Designing a minibinder against a Pantoea rodasii GGDEF domain-containing protein

Target sequence: MTSTTLKKINDWYCHEASDAVLISLAGLLRQTCRADDVVSRFGGEEFIVLLPRTSGEDAARTAERIRELISSTTFPYVGGMTVSAGVAALANSAGDRDTMLRRADEALYQAKSAGRNAVIVAGPGSI

Starting binder sequence: MRRRRRRRRPRPRLDFNALAERLEELRKGATKEERKELRKEAAKALFAALKEAILDDVPFEIDEEELKLLMKFFDYYVIIKIELSV

Here is the predicted structure of the unmutated complex.
Amino acid sequence: MTSTTLKKINDWYCHEASDAVLISLAGLLRQTCRADDVVSRFGGEEFIVLLPRTSGEDAARTAERIRELISSTTFPYVGGMTVSAGVAALANSAGDRDTMLRRADEALYQAKSAGRNAVIVAGPGSI
Amino acid sequence: MRRRRRRRRPRPRLDFNALAERLEELRKGATKEERKELRKEAAKALFAALKEAILDDVPFEIDEEELKLLMKFFDYYVIIKIELSV
Repeated sequence: MTSTTLKKINDWYCHEASDAVLISLAGLLRQTCRADDVVSRFGGEEFIVLLPRTSGEDAARTAERIRELISSTTFPYVGGMTVSAGVAALANSAGDRDTMLRRADEALYQAKSAGRNAVIVAGPGSI
Repeated sequence: MRRRRRRRRPRPRLDFNALAERLEELRKGATKEERKELRKEAAKALFAALKEAILDDVPFEIDEEELKLLMKFFDYYVIIKIELSV
């Protein structure tokens, strides 16, 4: 599972193409996120958004706004692009950060398997 | 070779461990409520420092250990993992 999308973009267009797409994406994420939110790259083709002091419901709405905004935006080189997202929130009784990452990964995988361009919220970790 | 430019890769890395140690030293002298507020302020400072470590144009890269440390300072967390498709 390597940098398939960004590599395709660079191979199809030019070496700077993925940087230009990432710059445009970062702008959209900042437009959707608050000043205290963290937007970061994680493991190549993946991005992480951390939402401090945010409920799972609010986070799901944020992820959906990100998905909609990206799907309706024209990106440099590629034109049209979508994202899939997995959302996990720390449960009140859970203290295991590794579980959150795994749950978000599983939700992301489900979004991709369901046809991409989708947001899946992981189930409650305490249940 | 454009791949050798390296402007994107040599980004400052935030020293999360040093920041965490500094916060624990302050916590030792604080009441329960002051510790809670200090953790909230520390989380905001870490987010701000991470954003300052990014060139304004492209998000910085974070590894799993850095992410776990960052998450340790928040009262509530949500992770949204995002993957692009063309």

All structures and outcomes here come from a prediction model's assessment of the interface, and none has been confirmed by experiment.

What happens when the binder takes lysine in place of Asp56 in helix 2, isoleucine in place of Phe60 in a loop, and methionine in place of Lys81 in its strand? Predicted affinity hardly moves. The model cannot place either version reliably on the target, and the starting design remains the running best.

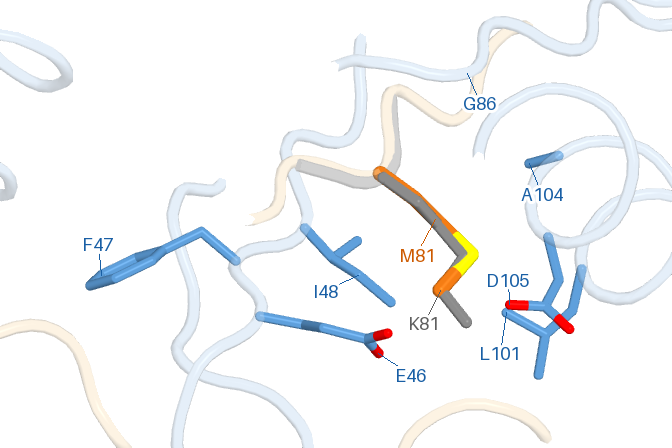
Methionine (orange, new) in place of the binder's Lys81 (gray, old), with target residues in blue, including Glu46, Ile48 and Asp105. Throughout, dashed lines are the polar contacts of just the one model drawn; only those that persist from model to model count as bonds in the text.

What does isoleucine in place of Phe60 do alone? Computed binding goes up, and the replacement is kept. The binder now has a defined position, with this loop residue making backbone hydrogen bonds to the target's Ser40 and Arg41. The smaller side chain may let the loop lie against that strand, although the same replacement brought no gain alongside the other two.

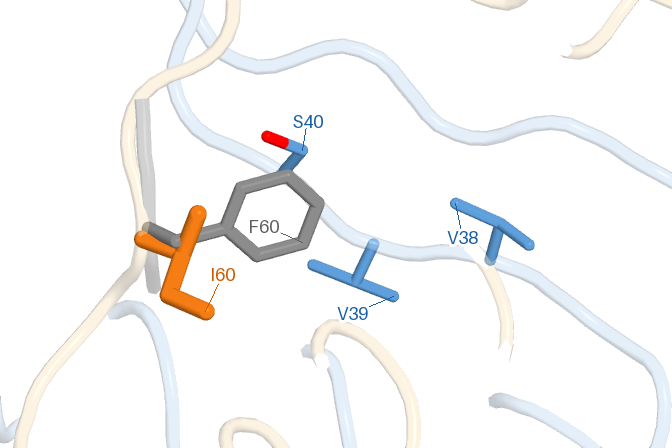
Isoleucine in place of Phe60, with the target's Val38, Val39 and Ser40.

How does lysine in place of Leu70, in helix 3, fare? It brings a large predicted loss and is discarded. The leucine rested against the target's Leu50, and with lysine the model no longer settles on a binding position. A charge is probably hard to bury on this hydrophobic surface.

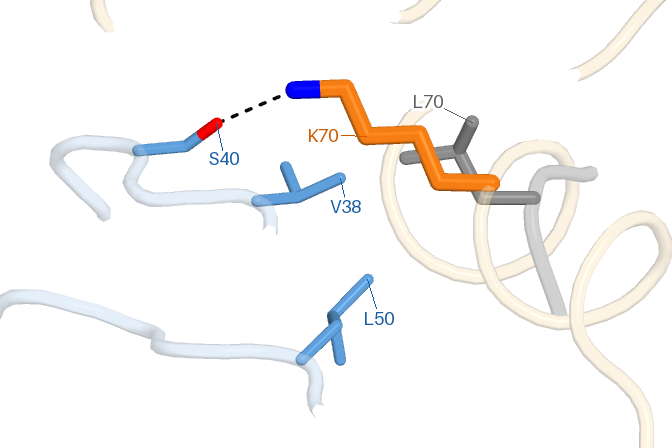
Lysine in place of Leu70, with the target's Val38, Ser40 and Leu50.

What about tyrosine in place of Pro59 and methionine in place of Ile62, both in the loop, with glutamine in place of Lys72 in helix 3? The score is about level, so the running best stands. Proline only grazed the target's Arg41, whereas tyrosine also reaches Ala26, Val39 and Phe47. The other two positions keep their contacts, and hydrogen bonds lost to the target's Ser40 and Gly44 may offset the added packing.

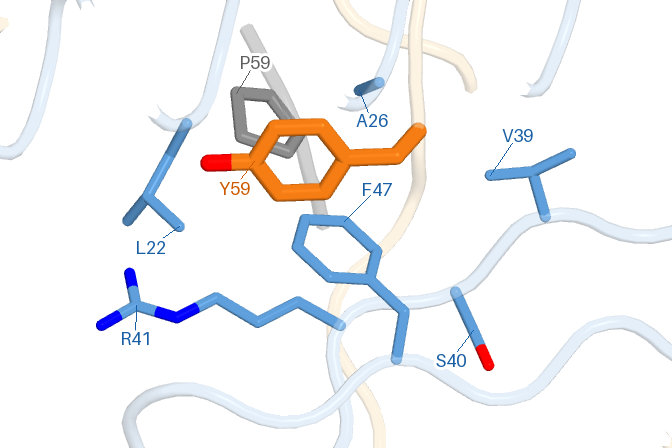
Tyrosine in place of Pro59, with the target's Ala26, Val39, Arg41 and Phe47.

Does valine in place of Ile82, in the strand, matter? Predicted affinity decreases, and isoleucine stays. Valine preserves the backbone pairing with the target's Phe47 and the contact with Val83 but no longer reaches Ile66, suggesting that it underfills a hydrophobic pocket.

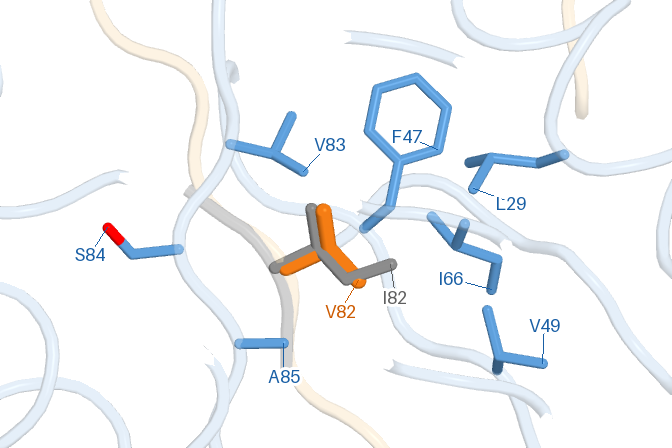
Valine in place of Ile82, with the target's Phe47, Ile66 and Val83.

What follows from phenylalanine in place of Ile54 in helix 2, proline in place of Lys72, and leucine in place of Ile79 in the strand? The set is inferior by the score and is dropped. Phenylalanine adds contact with the target's Val39 and proline meets its Arg97, but position 79 now pairs with the target's Gly86 instead of Ala88. The strand appears to have slipped along its partner, though no single replacement can be blamed.

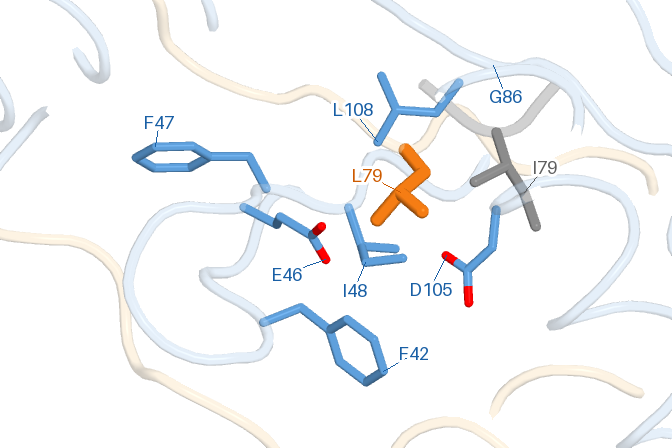
Leucine in place of Ile79, with the old binder laid onto the new pose and the target's Glu46, Ile48, Gly86 and Leu108.

And aspartate in place of Tyr77, at the start of the strand? This is predicted to strengthen binding and joins the running best. Tyrosine packed and paired with the target's Leu90. Aspartate keeps both contacts and adds a salt bridge to the target's Arg97 and hydrogen bonds to the backbone of Leu51 and Arg53. A small acid plausibly suits this arginine-flanked spot.

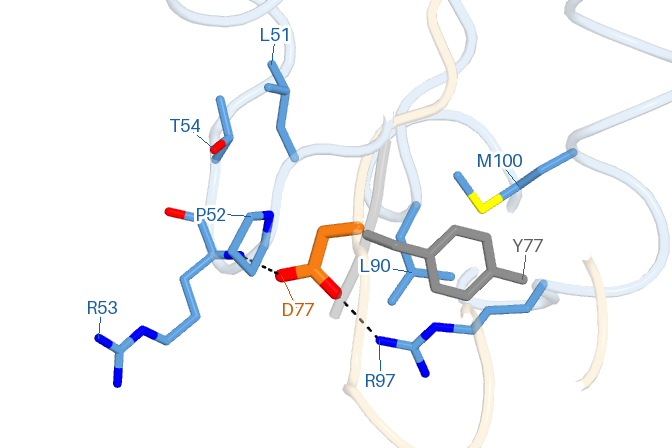
Aspartate in place of Tyr77, with the target's Leu51, Arg53, Leu90 and Arg97.

What is the effect of glutamine in place of Glu61, in the loop? Computed binding is essentially unchanged, and glutamate stays. Glutamine still lies against the target's Arg41 but gives up hydrogen bonds to the backbone of Gly43 and Gly44, which apparently contribute little.

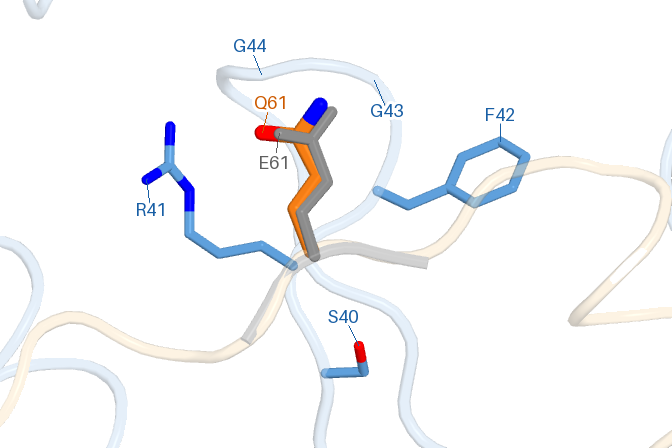
Glutamine in place of Glu61, with the target's Arg41, Gly43 and Gly44.

Is serine in place of Glu61 any different? Again the prediction is flat, and nothing is carried forward. Serine retains the contacts with the target's Arg41 and Gly43, so neither charge nor length seems essential here.

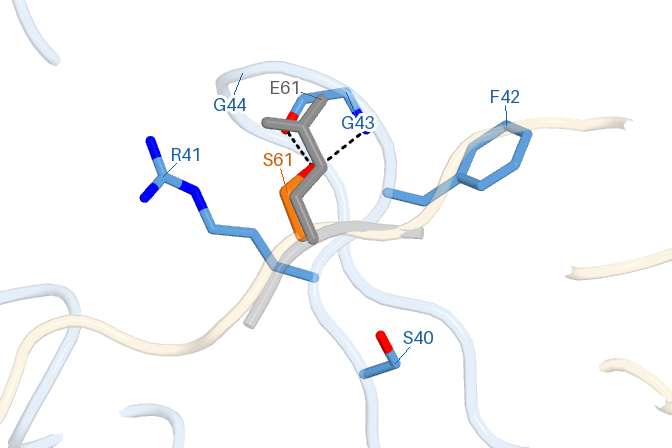
Serine in place of Glu61, with the target's Arg41, Gly43 and Gly44.

How does the design respond to serine in place of Ile79? Predicted affinity decreases sharply, so the running best holds. Isoleucine sat among the target's Ile48, Leu50, Met100, Leu101 and Ala104. Serine keeps the backbone pairing with Ala88 but packs only against Met100, probably leaving a hydrophobic hollow unfilled.

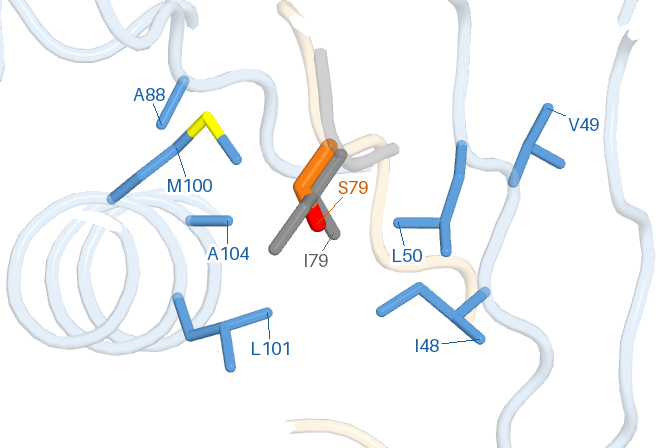
Serine in place of Ile79, with the target's Ile48, Leu50, Met100, Leu101 and Ala104.

What comes of asparagine in place of Leu67, in helix 3? The result is a predicted loss, and leucine is retained. It touched the target's Phe42, Leu50 and Leu101, of which asparagine keeps only Phe42. A polar amide is likely a poor match for these nonpolar neighbors.

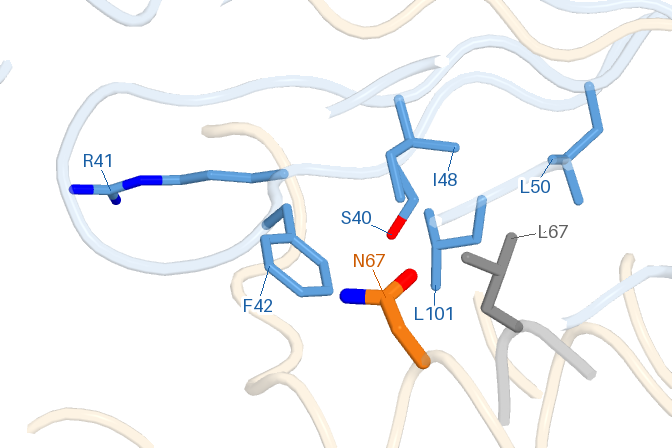
Asparagine in place of Leu67, with the target's Phe42, Leu50 and Leu101.

What does threonine in place of Tyr76, just before the strand, change? Computed binding goes down, and the replacement is rejected. Tyrosine spread over the target's Val38, Leu50, Leu51 and Pro52 and hydrogen-bonded to the backbone of Asp36. Threonine packs only against Leu50 and Met100, and seems too small to cover this patch.

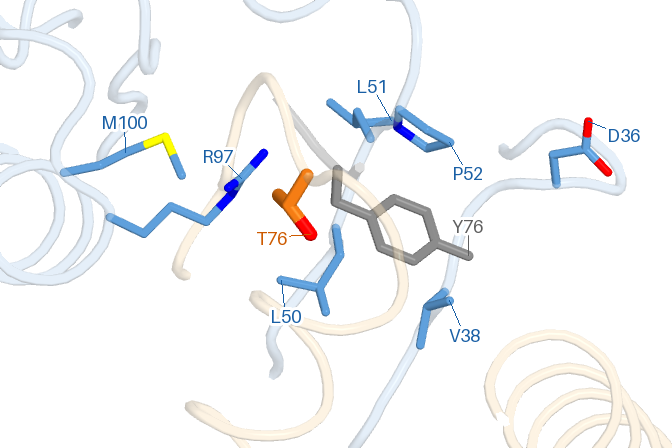
Threonine in place of Tyr76, with the target's Asp36, Val38, Leu50 and Pro52.

What if the binder takes aspartate in place of Tyr76, leucine in place of Ile79 and leucine in place of Ile82? Together they are predicted to weaken binding greatly, and none is kept. Aspartate trades the ring's packing for backbone bonds to the target's Arg53 and Thr54. The leucines keep most contacts, though position 79 loses the target's Leu50 and position 82 exchanges Leu29 for Ala85. Losing the ring is a plausible cause, given the threonine result, but this round does not isolate it.

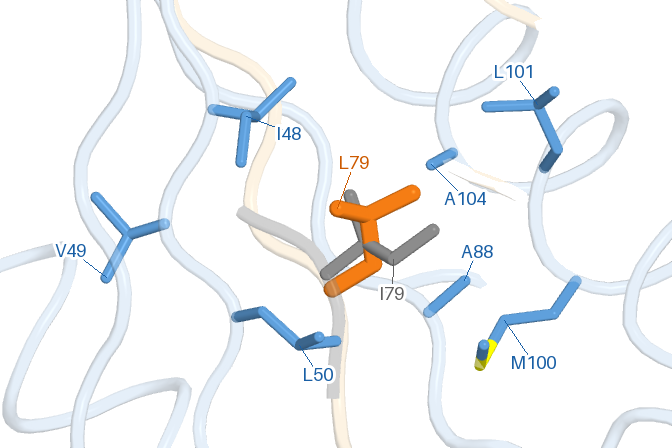
Leucine in place of Ile79, with the target's Ile48, Leu50, Met100 and Leu101.

How does glutamine in place of Glu83, in the strand, compare? Predicted affinity stays much the same, as does the running best. A salt bridge with the target's Lys112 becomes a hydrogen bond, while a close approach of like charges at its Glu46 disappears. The two effects may cancel.

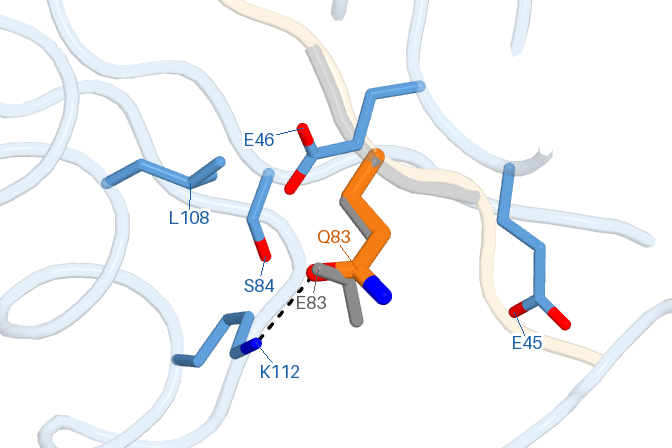
Glutamine in place of Glu83, with the target's Glu46 and Lys112.

Where does isoleucine in place of Pro59 lead? It gives a predicted gain and is adopted. Proline by now touched the target's Leu22, Ala26, Arg41 and Phe47. Isoleucine leaves Leu22 but adds Leu25, Val39 and Ser40, and the binder's Asp57 gains a salt bridge to the target's Arg30. A branched hydrophobic side chain may fit this groove especially well, since tyrosine reached it earlier, with other replacements, without a net benefit.

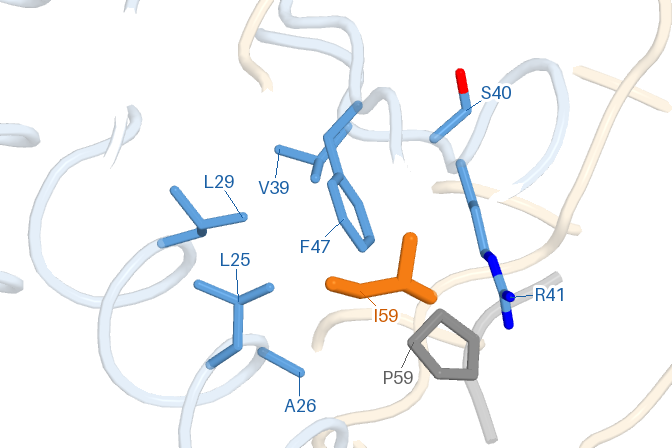
Isoleucine in place of Pro59, with the target's Leu25, Ala26, Val39 and Phe47.

What about phenylalanine in place of Lys68, in helix 3? The score shows no real difference, and it is not taken up. A salt bridge with the target's Asp98 gives way to packing against Asp98 and Leu101, so that charge pair looks dispensable.

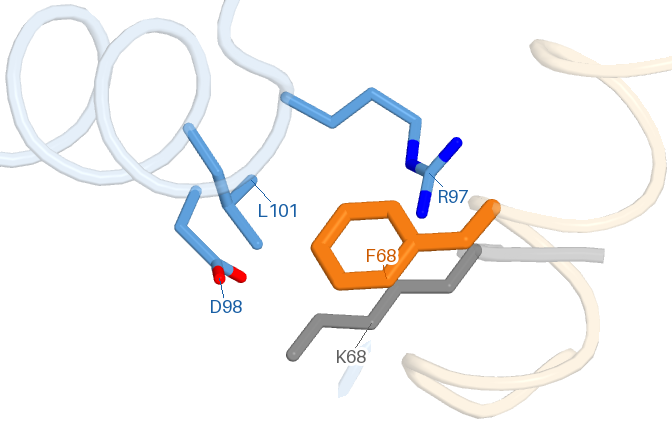
Phenylalanine in place of Lys68, with the target's Asp98 and Leu101.

What does asparagine in place of Ile82 do? Computed binding goes down steeply, and isoleucine remains. Asparagine adds a hydrogen bond to the backbone of the target's Phe47 but, like valine, loses Ile66. The larger drop probably reflects the cost of burying a polar group.

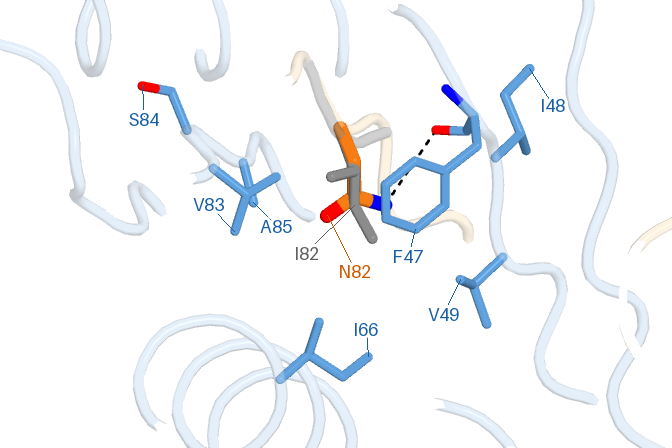
Asparagine in place of Ile82, with the target's Phe47, Ile66 and Val83.

And glutamate in place of Ile80, in the strand? It is inferior by the score and is set aside. Glutamate still pairs with the target's Val49 and touches Leu51 and Val87, but loses Thr62 and Ala63. Its charge may be unwelcome in these largely nonpolar surroundings.

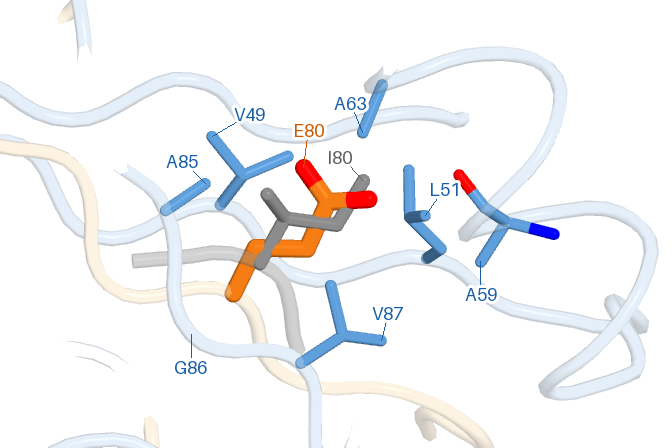
Glutamate in place of Ile80, with the target's Val49, Leu51, Ala63 and Val87.

What results from aspartate in place of Lys68, leucine in place of Ile79 and threonine in place of Ile80? Predicted affinity increases, and all three are carried forward. Aspartate gives up the bridge to the target's Asp98 and finds no lasting partner. Leucine exchanges the target's Met100 for Leu101, while threonine keeps the Val49 pairing but packs only against Val87. Elsewhere, the binder's Lys51 gains a salt bridge to the target's Asp36, and its Phe74 meets the target's Val38 and Leu50. The contacts at the replaced positions do not explain the gain, and none can be credited alone.

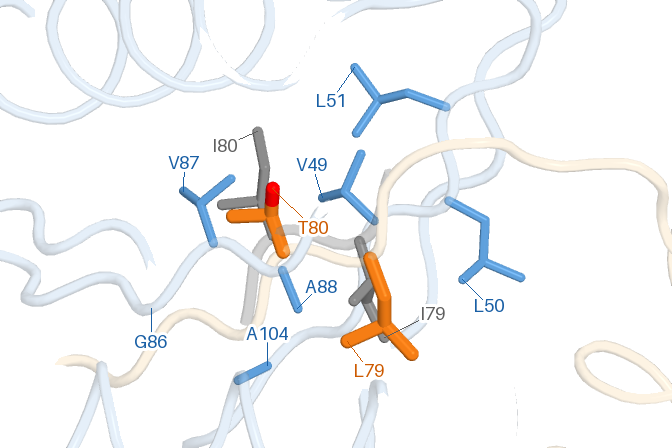
Leucine in place of Ile79 and threonine in place of Ile80, with the target's Val49, Leu50, Val87 and Ala88.

Which design is best overall? It is this last one, far superior to the start by the score and with a confidently modelled interface. It carries Ile59, Ile60, Asp68, Asp77, Leu79 and Thr80.

Final binder sequence: MRRRRRRRRPRPRLDFNALAERLEELRKGATKEERKELRKEAAKALFAALKEAILDDVIIEIDEEELDLLMKFFDYDVLTKIELSV

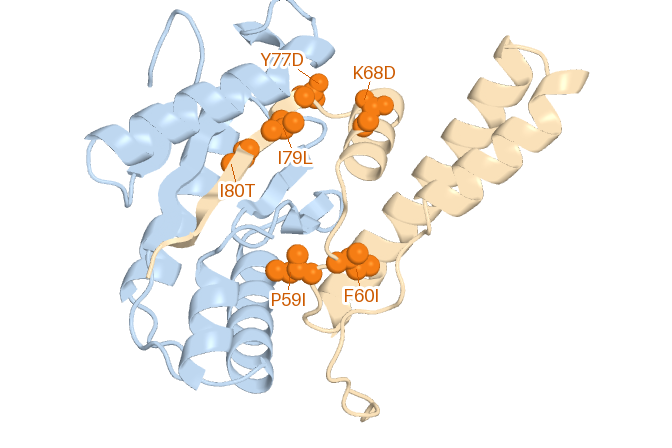
The final complex, with the target in pale blue, the binder in pale orange and the side chains that differ from the start as orange spheres.

What, then, does this target want from a binder? The predictions favor a strand, binder residues 77 to 85, whose backbone pairs with the target on both sides, along Glu45 to Leu51 and Thr82 to Leu90. On that strand they favor aspartate at 77, isoleucine or leucine at 79, and isoleucine at 82. Outside it they favor isoleucine at 59 and 60, where the loop meets the target's Val39 to Arg41, along with leucine at 67 and 70 and tyrosine at 76 over the hydrophobic surface around the target's Leu50.

Binder positions 61, 68 and 83 appear tolerant, and 80 accepts threonine, at least in combination. The predictions argue against polar or charged side chains at 67, 70, 79 and 82, smaller ones at 76 and 82, and glutamate at 80.